# Reading an antibody interface with a Sphingomonas protein

The target was a UbiC transcription regulator-associated domain-containing protein from Sphingomonas, possibly a single domain of it: MYALYFRDLSSRESVTIHKSERLAMDELAARVRLGWLDTLGPRSLDPDVMISRYFETEPAYYSIVKISIRKRNQDI

The starting binder was an antibody Fv: VH: EVQLQQSGAELVKPGASVKLSCTASGFGFNDPQVHWVKQRPEQGLEWIGRIFRYWDSTKYDPKFQGKATITADTSSNTAYLQLSSLTSEDTAVYYCARGTFPYYWGQGTTLTVSS VL: DIVLTQSQKFMSTSVGDRVSVTCKASQNVRNFLAWYQQKPGQSPKALIYSASNRQSGVPDRFTGSGSGTDFTLTISNVQSEDLAEYFCQQRYGDPLTFGGGTKLEIK

Folding the sequences together gives this model.
Amino acid sequence: MYALYFRDLSSRESVTIHKSERLAMDELAARVRLGWLDTLGPRSLDPDVMISRYFETEPAYYSIVKISIRKRNQDI
Amino acid sequence: EVQLQQSGAELVKPGASVKLSCTASGFGFNDPQVHWVKQRPEQGLEWIGRIFRYWDSTKYDPKFQGKATITADTSSNTAYLQLSSLTSEDTAVYYCARGTFPYYWGQGTTLTVSS
Amino acid sequence: DIVLTQSQKFMSTSVGDRVSVTCKASQNVRNFLAWYQQKPGQSPKALIYSASNRQSGVPDRFTGSGSGTDFTLTISNVQSEDLAEYFCQQRYGDPLTFGGGTKLEIK
């Protein structure tokens, strides 16, 4: 399981949970497309370029981290 | 702080291939992209390409198509640059660089192609 | 390809001076321009991203300005350790490209 943290260009934050890093990145790309601003220029059809342009602009930020599925394991 | 450690200097003969490495340490590895850059005196900095690990996507400057192959091993936080059919034009310092924003550069690897 | 032109290959200055390094892009790159410092014998170090944002740990005397096609890195109160080559880079489109560099000499 993977957690996607996303802060958009308006500093709004969200966390979503995904089965894989690819699925997390697919969700991020969808949100970037939906929230694209004209001030960033034309939205690239290449998602690598799109992501790079969006997240070069503060306050936009994201992280994808692996989540442990071991819960309530409190022994050493 | 982010640290990028590159493999050591290489001396190789024309026509051979070489595989350079770049290992990240000292940080959470959220950065999806590793870039490779070539530097020769008087030629400046040339972007070779990048790998975007989440989509298994690579992009190359057309000048390096067929010359360079970029791969990554996420389990070891290591990216690789393979250069094939080496000529004297490939003699350079090669840098890895990481980040959508961050401009973390490795120390460089000197490649010398000599007969 | 997007060509970045740094018209001055060499600049000479003195400690305490103000110097400006220019970079001109062949097409509109919005604010997707970075500045790097490379000291002799070292790898490049990021100074500025998004045209005007200072990277963490970079002294306040380094400022970036401009957008679109015309960009400037200004170094105020130049110090002896600012002896370096300075490069602009565009991150707007592939292939990513660098300016030719400007070597700053300190008298």

Numbering runs sequentially along each chain. Binder residues are marked heavy or light, and all others belong to the target. All structures and binding outcomes here were computed, not measured.

The largely helical site combined hydrophobic residues (Met25, Ile51, Phe55, Tyr62, Ile64) with acidic ones (Glu21, Asp46, Asp48, Glu56, Glu58). Each trial modified the best design so far, called the parent.

## 1. Light F32W and S50Y

Light Phe32 rested against Arg53 and Glu56, while light Ser50 hydrogen-bonded with Glu56. For this pair, the predicted binding verdict was unfavorable. The variant could not be placed reliably, so crowding by the larger rings is only a possible explanation.

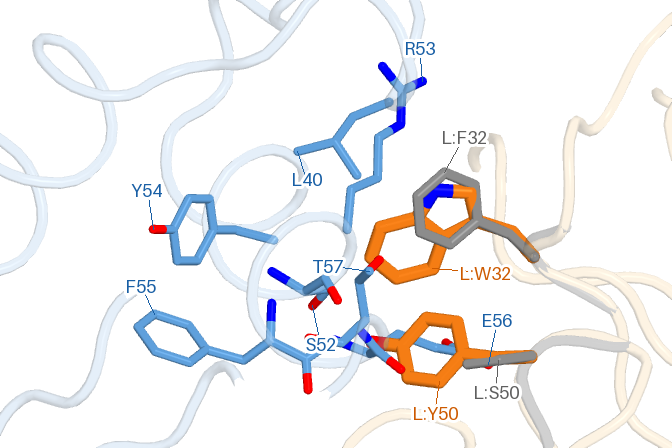
Light F32W and S50Y overlaid on the parent's pose near Arg53 and Glu56, with old side chains gray, new ones orange and target residues blue. Here and below, any dashes link polar atoms that lie close in one sampled model; some don't hold up in repeat predictions, and the text doesn't count them.

## 2. Heavy F52L and light Y49L

Heavy Phe52 contacted Met25, Asp48 and Ile51, and light Tyr49, a framework residue, hydrogen-bonded to Glu58. Predicted affinity was severely compromised, and no dependable pose emerged. Leucine offers neither a broad ring nor a hydroxyl, so either replacement could have contributed.

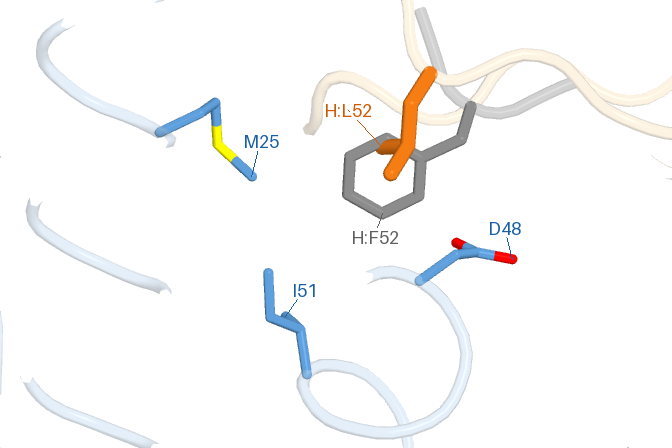
Heavy F52L beside Met25, Asp48 and Ile51.

## 3. Heavy K59Q and F101W

Heavy Lys59 formed a salt bridge with Asp46, and heavy Phe101 lay against Glu56. Against the parent, the replacements were predicted to give a much poorer binder. Its placement was uncertain. Glutamine removed a positive charge and tryptophan added bulk, but their effects could not be separated.

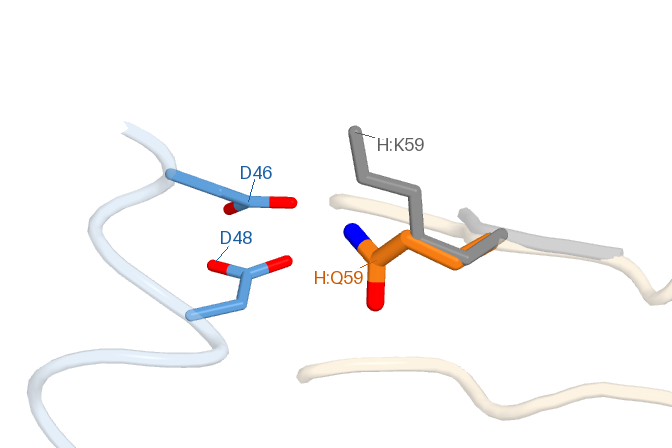
Heavy K59Q overlaid on the parent's pose near Asp46 and Asp48.

## 4. Heavy P32I

Heavy Pro32, in CDR-H1, touched Tyr62. In the mutant, modelled binding was greatly diminished, with no trustworthy pose to inspect. Proline restricts the backbone, so isoleucine may have altered the loop's shape or simply fitted badly.

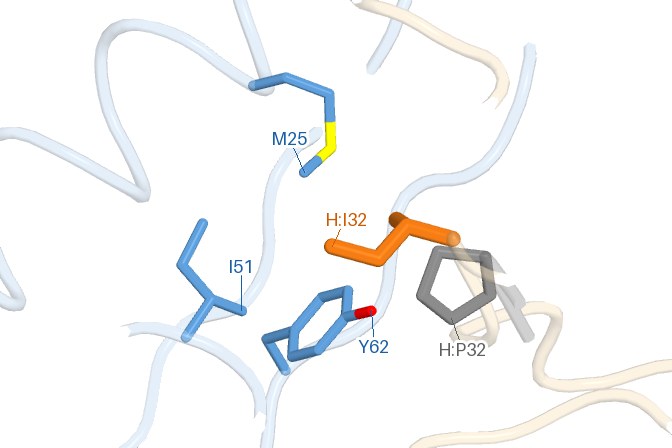
Heavy P32I with Met25, Ile51 and Tyr62.

## 5. Heavy T100F

Heavy Thr100, in CDR-H3, contacted Ser52. The computed verdict on T100F was favorable, and this variant became the parent. Phenylalanine kept the Ser52 contact and reached Ile51, Phe55 and Tyr62. Its ring probably covered a hydrophobic patch that threonine was too short to reach, shielding it from water.

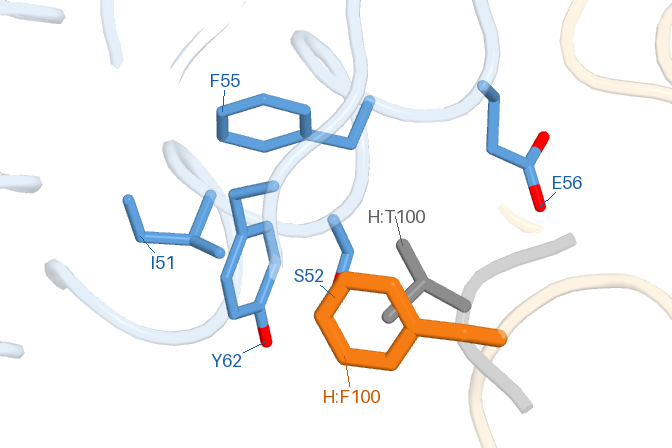
Heavy T100F among Ile51, Ser52, Phe55 and Tyr62.

## 6. Heavy Y103S and light R91L

Both original residues engaged Glu56, heavy Tyr103 through a hydrogen bond and light Arg91 through a salt bridge. Expected affinity was badly compromised, and the binding geometry remained unsettled. A short serine and a nonpolar leucine may have left the carboxylate without partners, which is costly inside an interface.

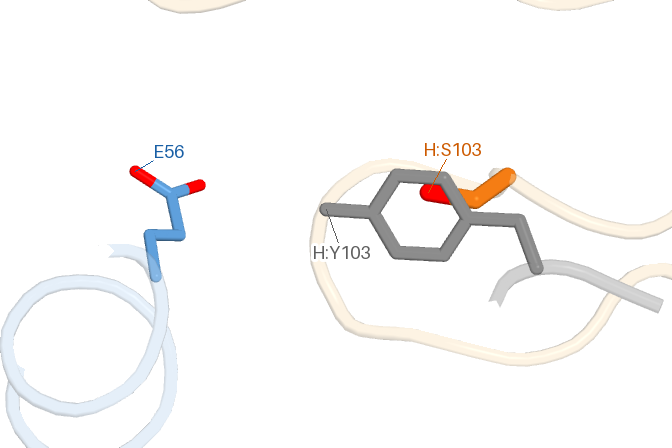
Heavy Y103S near Glu56.

## 7. Heavy W55Y and F101R

Heavy Trp55 spanned Arg22, Met25, Ala29, Pro47, Asp48 and Ile51 and hydrogen-bonded to Asp26. Heavy Phe101 touched Glu56. Together, the replacements were predicted to make a better binder, and both were carried forward.

Heavy Tyr55 retained the contacts with Arg22, Met25, Asp26 and Pro47. Heavy Arg101 formed a salt bridge with Glu58 and hydrogen bonds to the backbones of Phe55 and Ala60. A like-charge approach between light Asp94 and Asp46 also disappeared. Arginine plausibly suited this acidic loop, although neither replacement was tested alone.

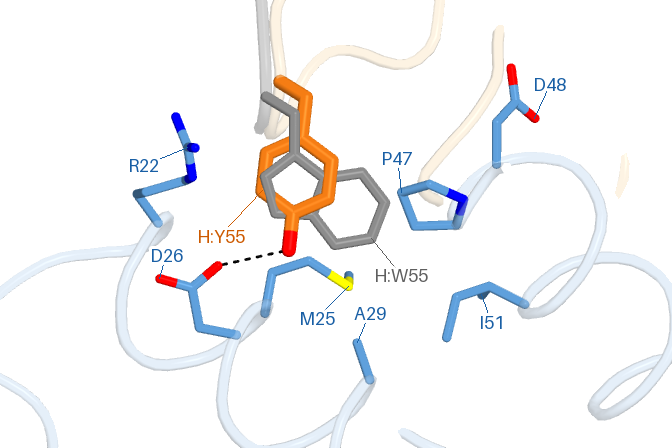
Heavy W55Y with Arg22, Met25, Asp26 and Pro47.

## 8. Heavy P32W and Y55M

Heavy Pro32 still met Tyr62, while heavy Tyr55 touched Arg22, Met25 and Pro47 and hydrogen-bonded to Asp26. The mutant's predicted binding was sharply diminished, and its pose was unreliable. Losing the proline may have sufficed, as in trial 4, so methionine's own effect remained unknown.

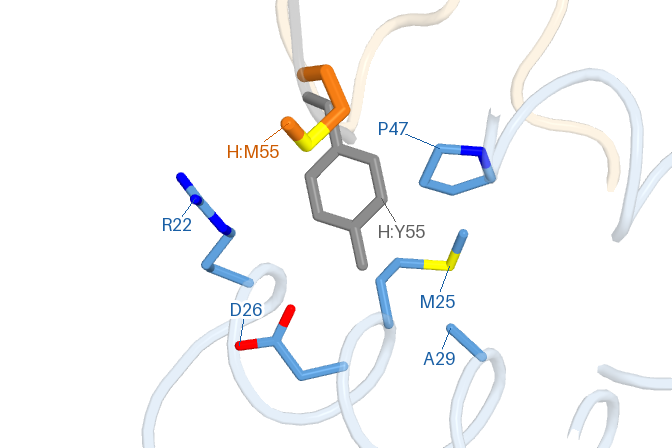
Heavy Y55M near Arg22, Met25, Asp26 and Pro47.

## 9. Heavy F52L and Y55R

Heavy Phe52 lay against Met25 and Asp48, and heavy Tyr55 against Arg22, Met25 and Pro47, with its bond to Asp26. The modelled binding verdict was strongly unfavorable.

Heavy Leu52 only grazed Asp48, heavy Arg55 found no lasting partner, and heavy Tyr54 lost Ile64. New contacts elsewhere, including a salt bridge from heavy Arg50 to Asp46, did not compensate. Poorer hydrophobic packing by CDR-H2 was a likely cause.

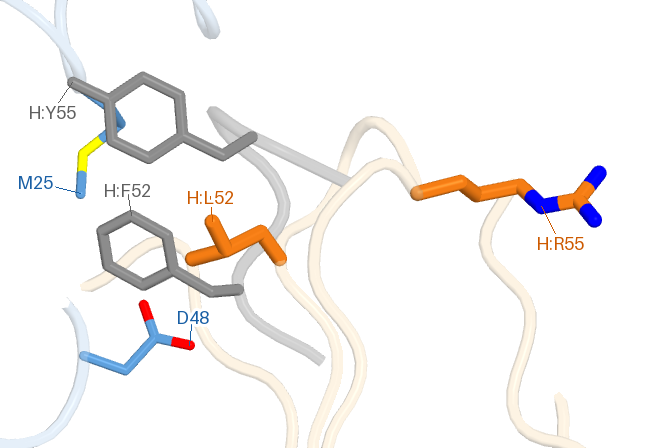
Heavy F52L and Y55R near Met25 and Asp48, with the parent overlaid on the variant's pose.

## 10. Light R30Y

Light Arg30, in CDR-L1, only brushed Leu40, Gly41 and Pro42. Predicted affinity improved, and R30Y was kept. Tyrosine settled against Gly41 and Pro42, while heavy Phe52 regained contact with Ile51. A flat ring probably matched this uncharged loop better than a flexible, charged side chain did.

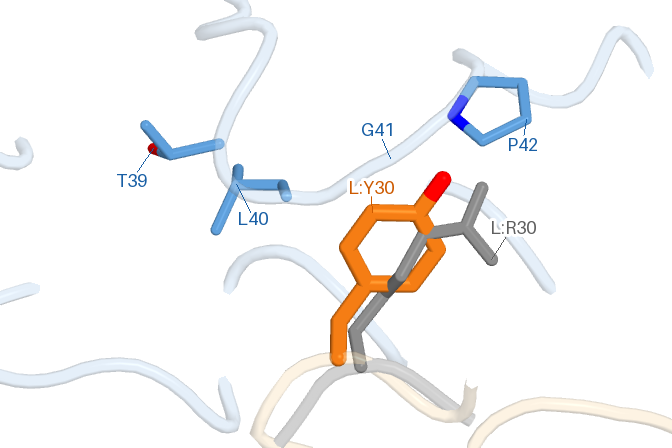
Light R30Y beside Leu40, Gly41 and Pro42.

## 11. Heavy Y55W and light R91G

Heavy Tyr55 contacted Arg22, Met25 and Pro47, now hydrogen-bonding to the Met25 backbone. Light Arg91 lay against Glu56 in a salt bridge. Compared with the parent, the variant was predicted to be a far poorer binder.

Tryptophan added Ala29, Asp48 and a bond to Asp26, but light Gly91 merely skimmed Arg53, and light Asp94 again approached Asp46. Since earlier parents had accommodated this tryptophan, the lost salt bridge was the likelier cause.

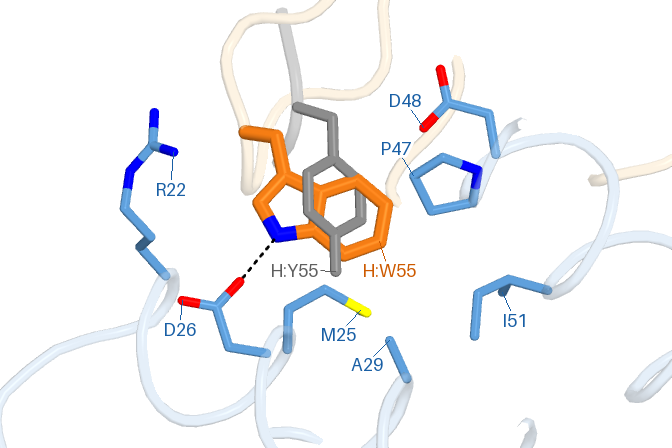
Heavy Y55W with Met25, Asp26, Ala29 and Asp48.

## 12. Light F32Y

Light Phe32 sat against Leu40, Arg53 and Glu56. In the mutant, computed binding was roughly preserved, and the parent stayed. Tyrosine kept these contacts and hydrogen-bonded to the Leu40 backbone. That bond may only have repaid the cost of taking the hydroxyl out of water.

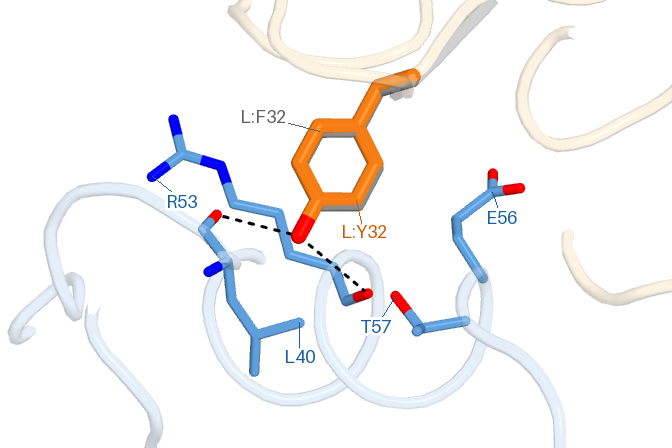
Light F32Y among Leu40, Arg53 and Glu56.

## 13. Heavy Y54M and Y55L

Heavy Tyr54 touched Glu21, Met25 and Ile64. Heavy Tyr55 touched Arg22, Met25 and Pro47 and bonded to the Met25 backbone. The predicted binding verdict was favorable, and the pair was carried forward.

Heavy Met54 kept the same partners, while heavy Leu55 contacted Met25, Pro47 and Asp48 without a hydrogen bond. These slimmer nonpolar side chains may have fitted better around Met25, but the contacts alone did not explain the gain.

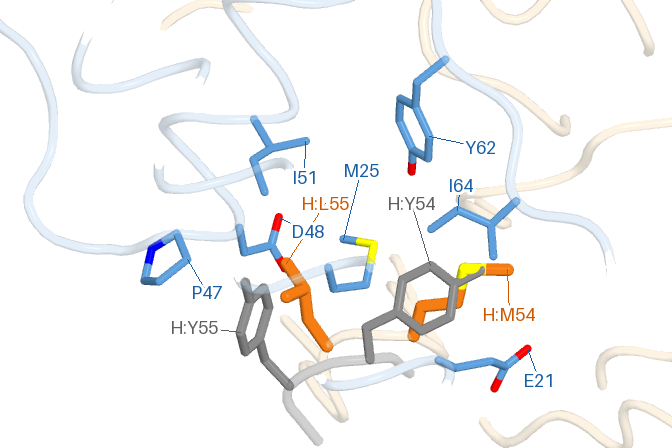
Heavy Y54M and Y55L with Glu21, Met25, Pro47, Asp48 and Ile64.

## 14. Heavy S57D

Heavy Ser57 touched and hydrogen-bonded to Asp48. Modelled affinity for S57D was compromised. Aspartate lost that bond and brought a negative charge near Asp46 and Asp48, making repulsion the likely reason. Elsewhere, heavy Gln33 gained a bond to Asp48, and light Tyr30 lost a contact with Leu40.

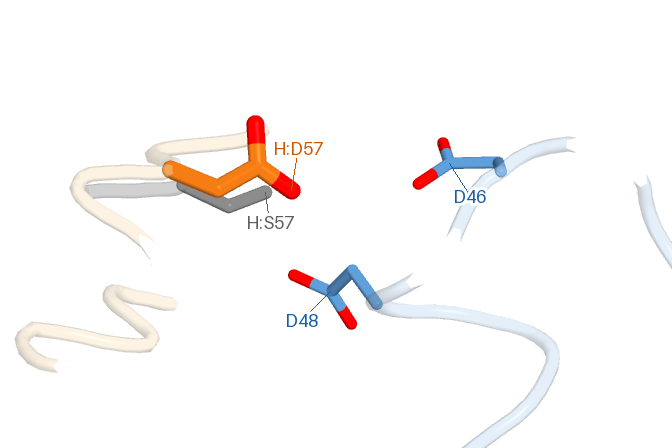
Heavy S57D beside Asp46 and Asp48.

## 15. Heavy Q33S and F100I

Heavy Gln33 hydrogen-bonded to Ser52, and heavy Phe100 covered Ile51, Ser52, Phe55 and Tyr62. The pair was predicted to leave a poorer binder than the parent. Heavy Ser33 made no consistent contact, and heavy Ile100 scarcely reached Phe55 and Glu56. Both were probably too short, and contacts gained elsewhere, such as heavy Asn30 bonding to Ser63, did not make up the difference.

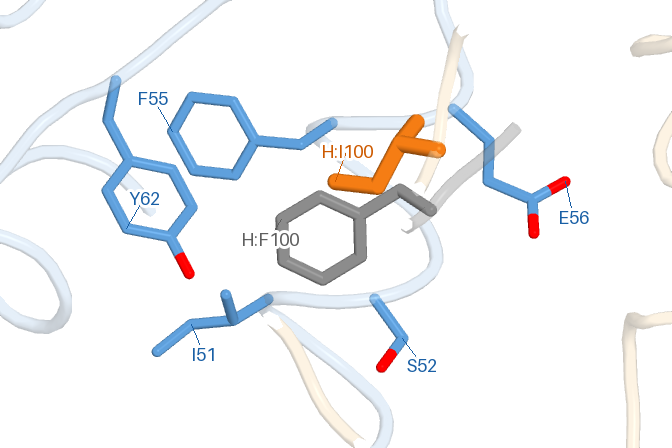
Heavy F100I with Ile51, Ser52, Phe55, Glu56 and Tyr62.

## The resulting design and its lessons

The best design overall came from trial 13: VH: EVQLQQSGAELVKPGASVKLSCTASGFGFNDPQVHWVKQRPEQGLEWIGRIFRMLDSTKYDPKFQGKATITADTSSNTAYLQLSSLTSEDTAVYYCARGFRPYYWGQGTTLTVSS VL: DIVLTQSQKFMSTSVGDRVSVTCKASQNVYNFLAWYQQKPGQSPKALIYSASNRQSGVPDRFTGSGSGTDFTLTISNVQSEDLAEYFCQQRYGDPLTFGGGTKLEIK

It carried heavy Y54M, W55L, T100F and F101R, plus light R30Y. It was predicted to bind far better than the starting Fv, with a confidently modelled interface.

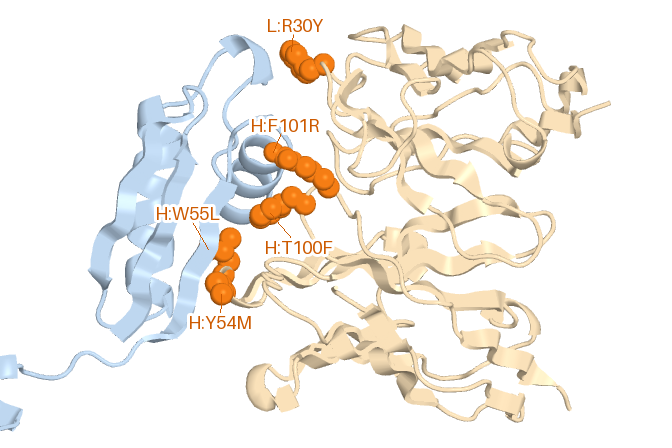
The final complex, with the target pale blue, the binder pale orange and side chains changed from the start as orange spheres.

The predictions favored nonpolar side chains shaped to the uncharged parts of the site. The clearest cases, each tested alone, were aromatic rings at heavy 100, against Ile51, Phe55 and Tyr62, and at light 30, against Gly41 and Pro42. Around Met25, the preferred combination was heavy Phe52, Met54 and Leu55. Light 32 accepted either phenylalanine or tyrosine.

Opposite the acidic residues, the predictions favored positive charges and hydrogen-bond donors. Heavy Arg101 and light Tyr49 faced Glu58, light Arg91 faced Glu56, and heavy Arg53 faced Glu21. Heavy Arg50, Ser57 and Lys59 served the Asp46 and Asp48 patch. Most of these assignments rested on paired replacements or on modelled contacts alone.

The predictions argued against replacing heavy Pro32 with a bulky residue or placing an acid at heavy 57. Less directly, they also argued against shrinking the rings at heavy 52 and 100 or depriving Glu56 of its polar partners.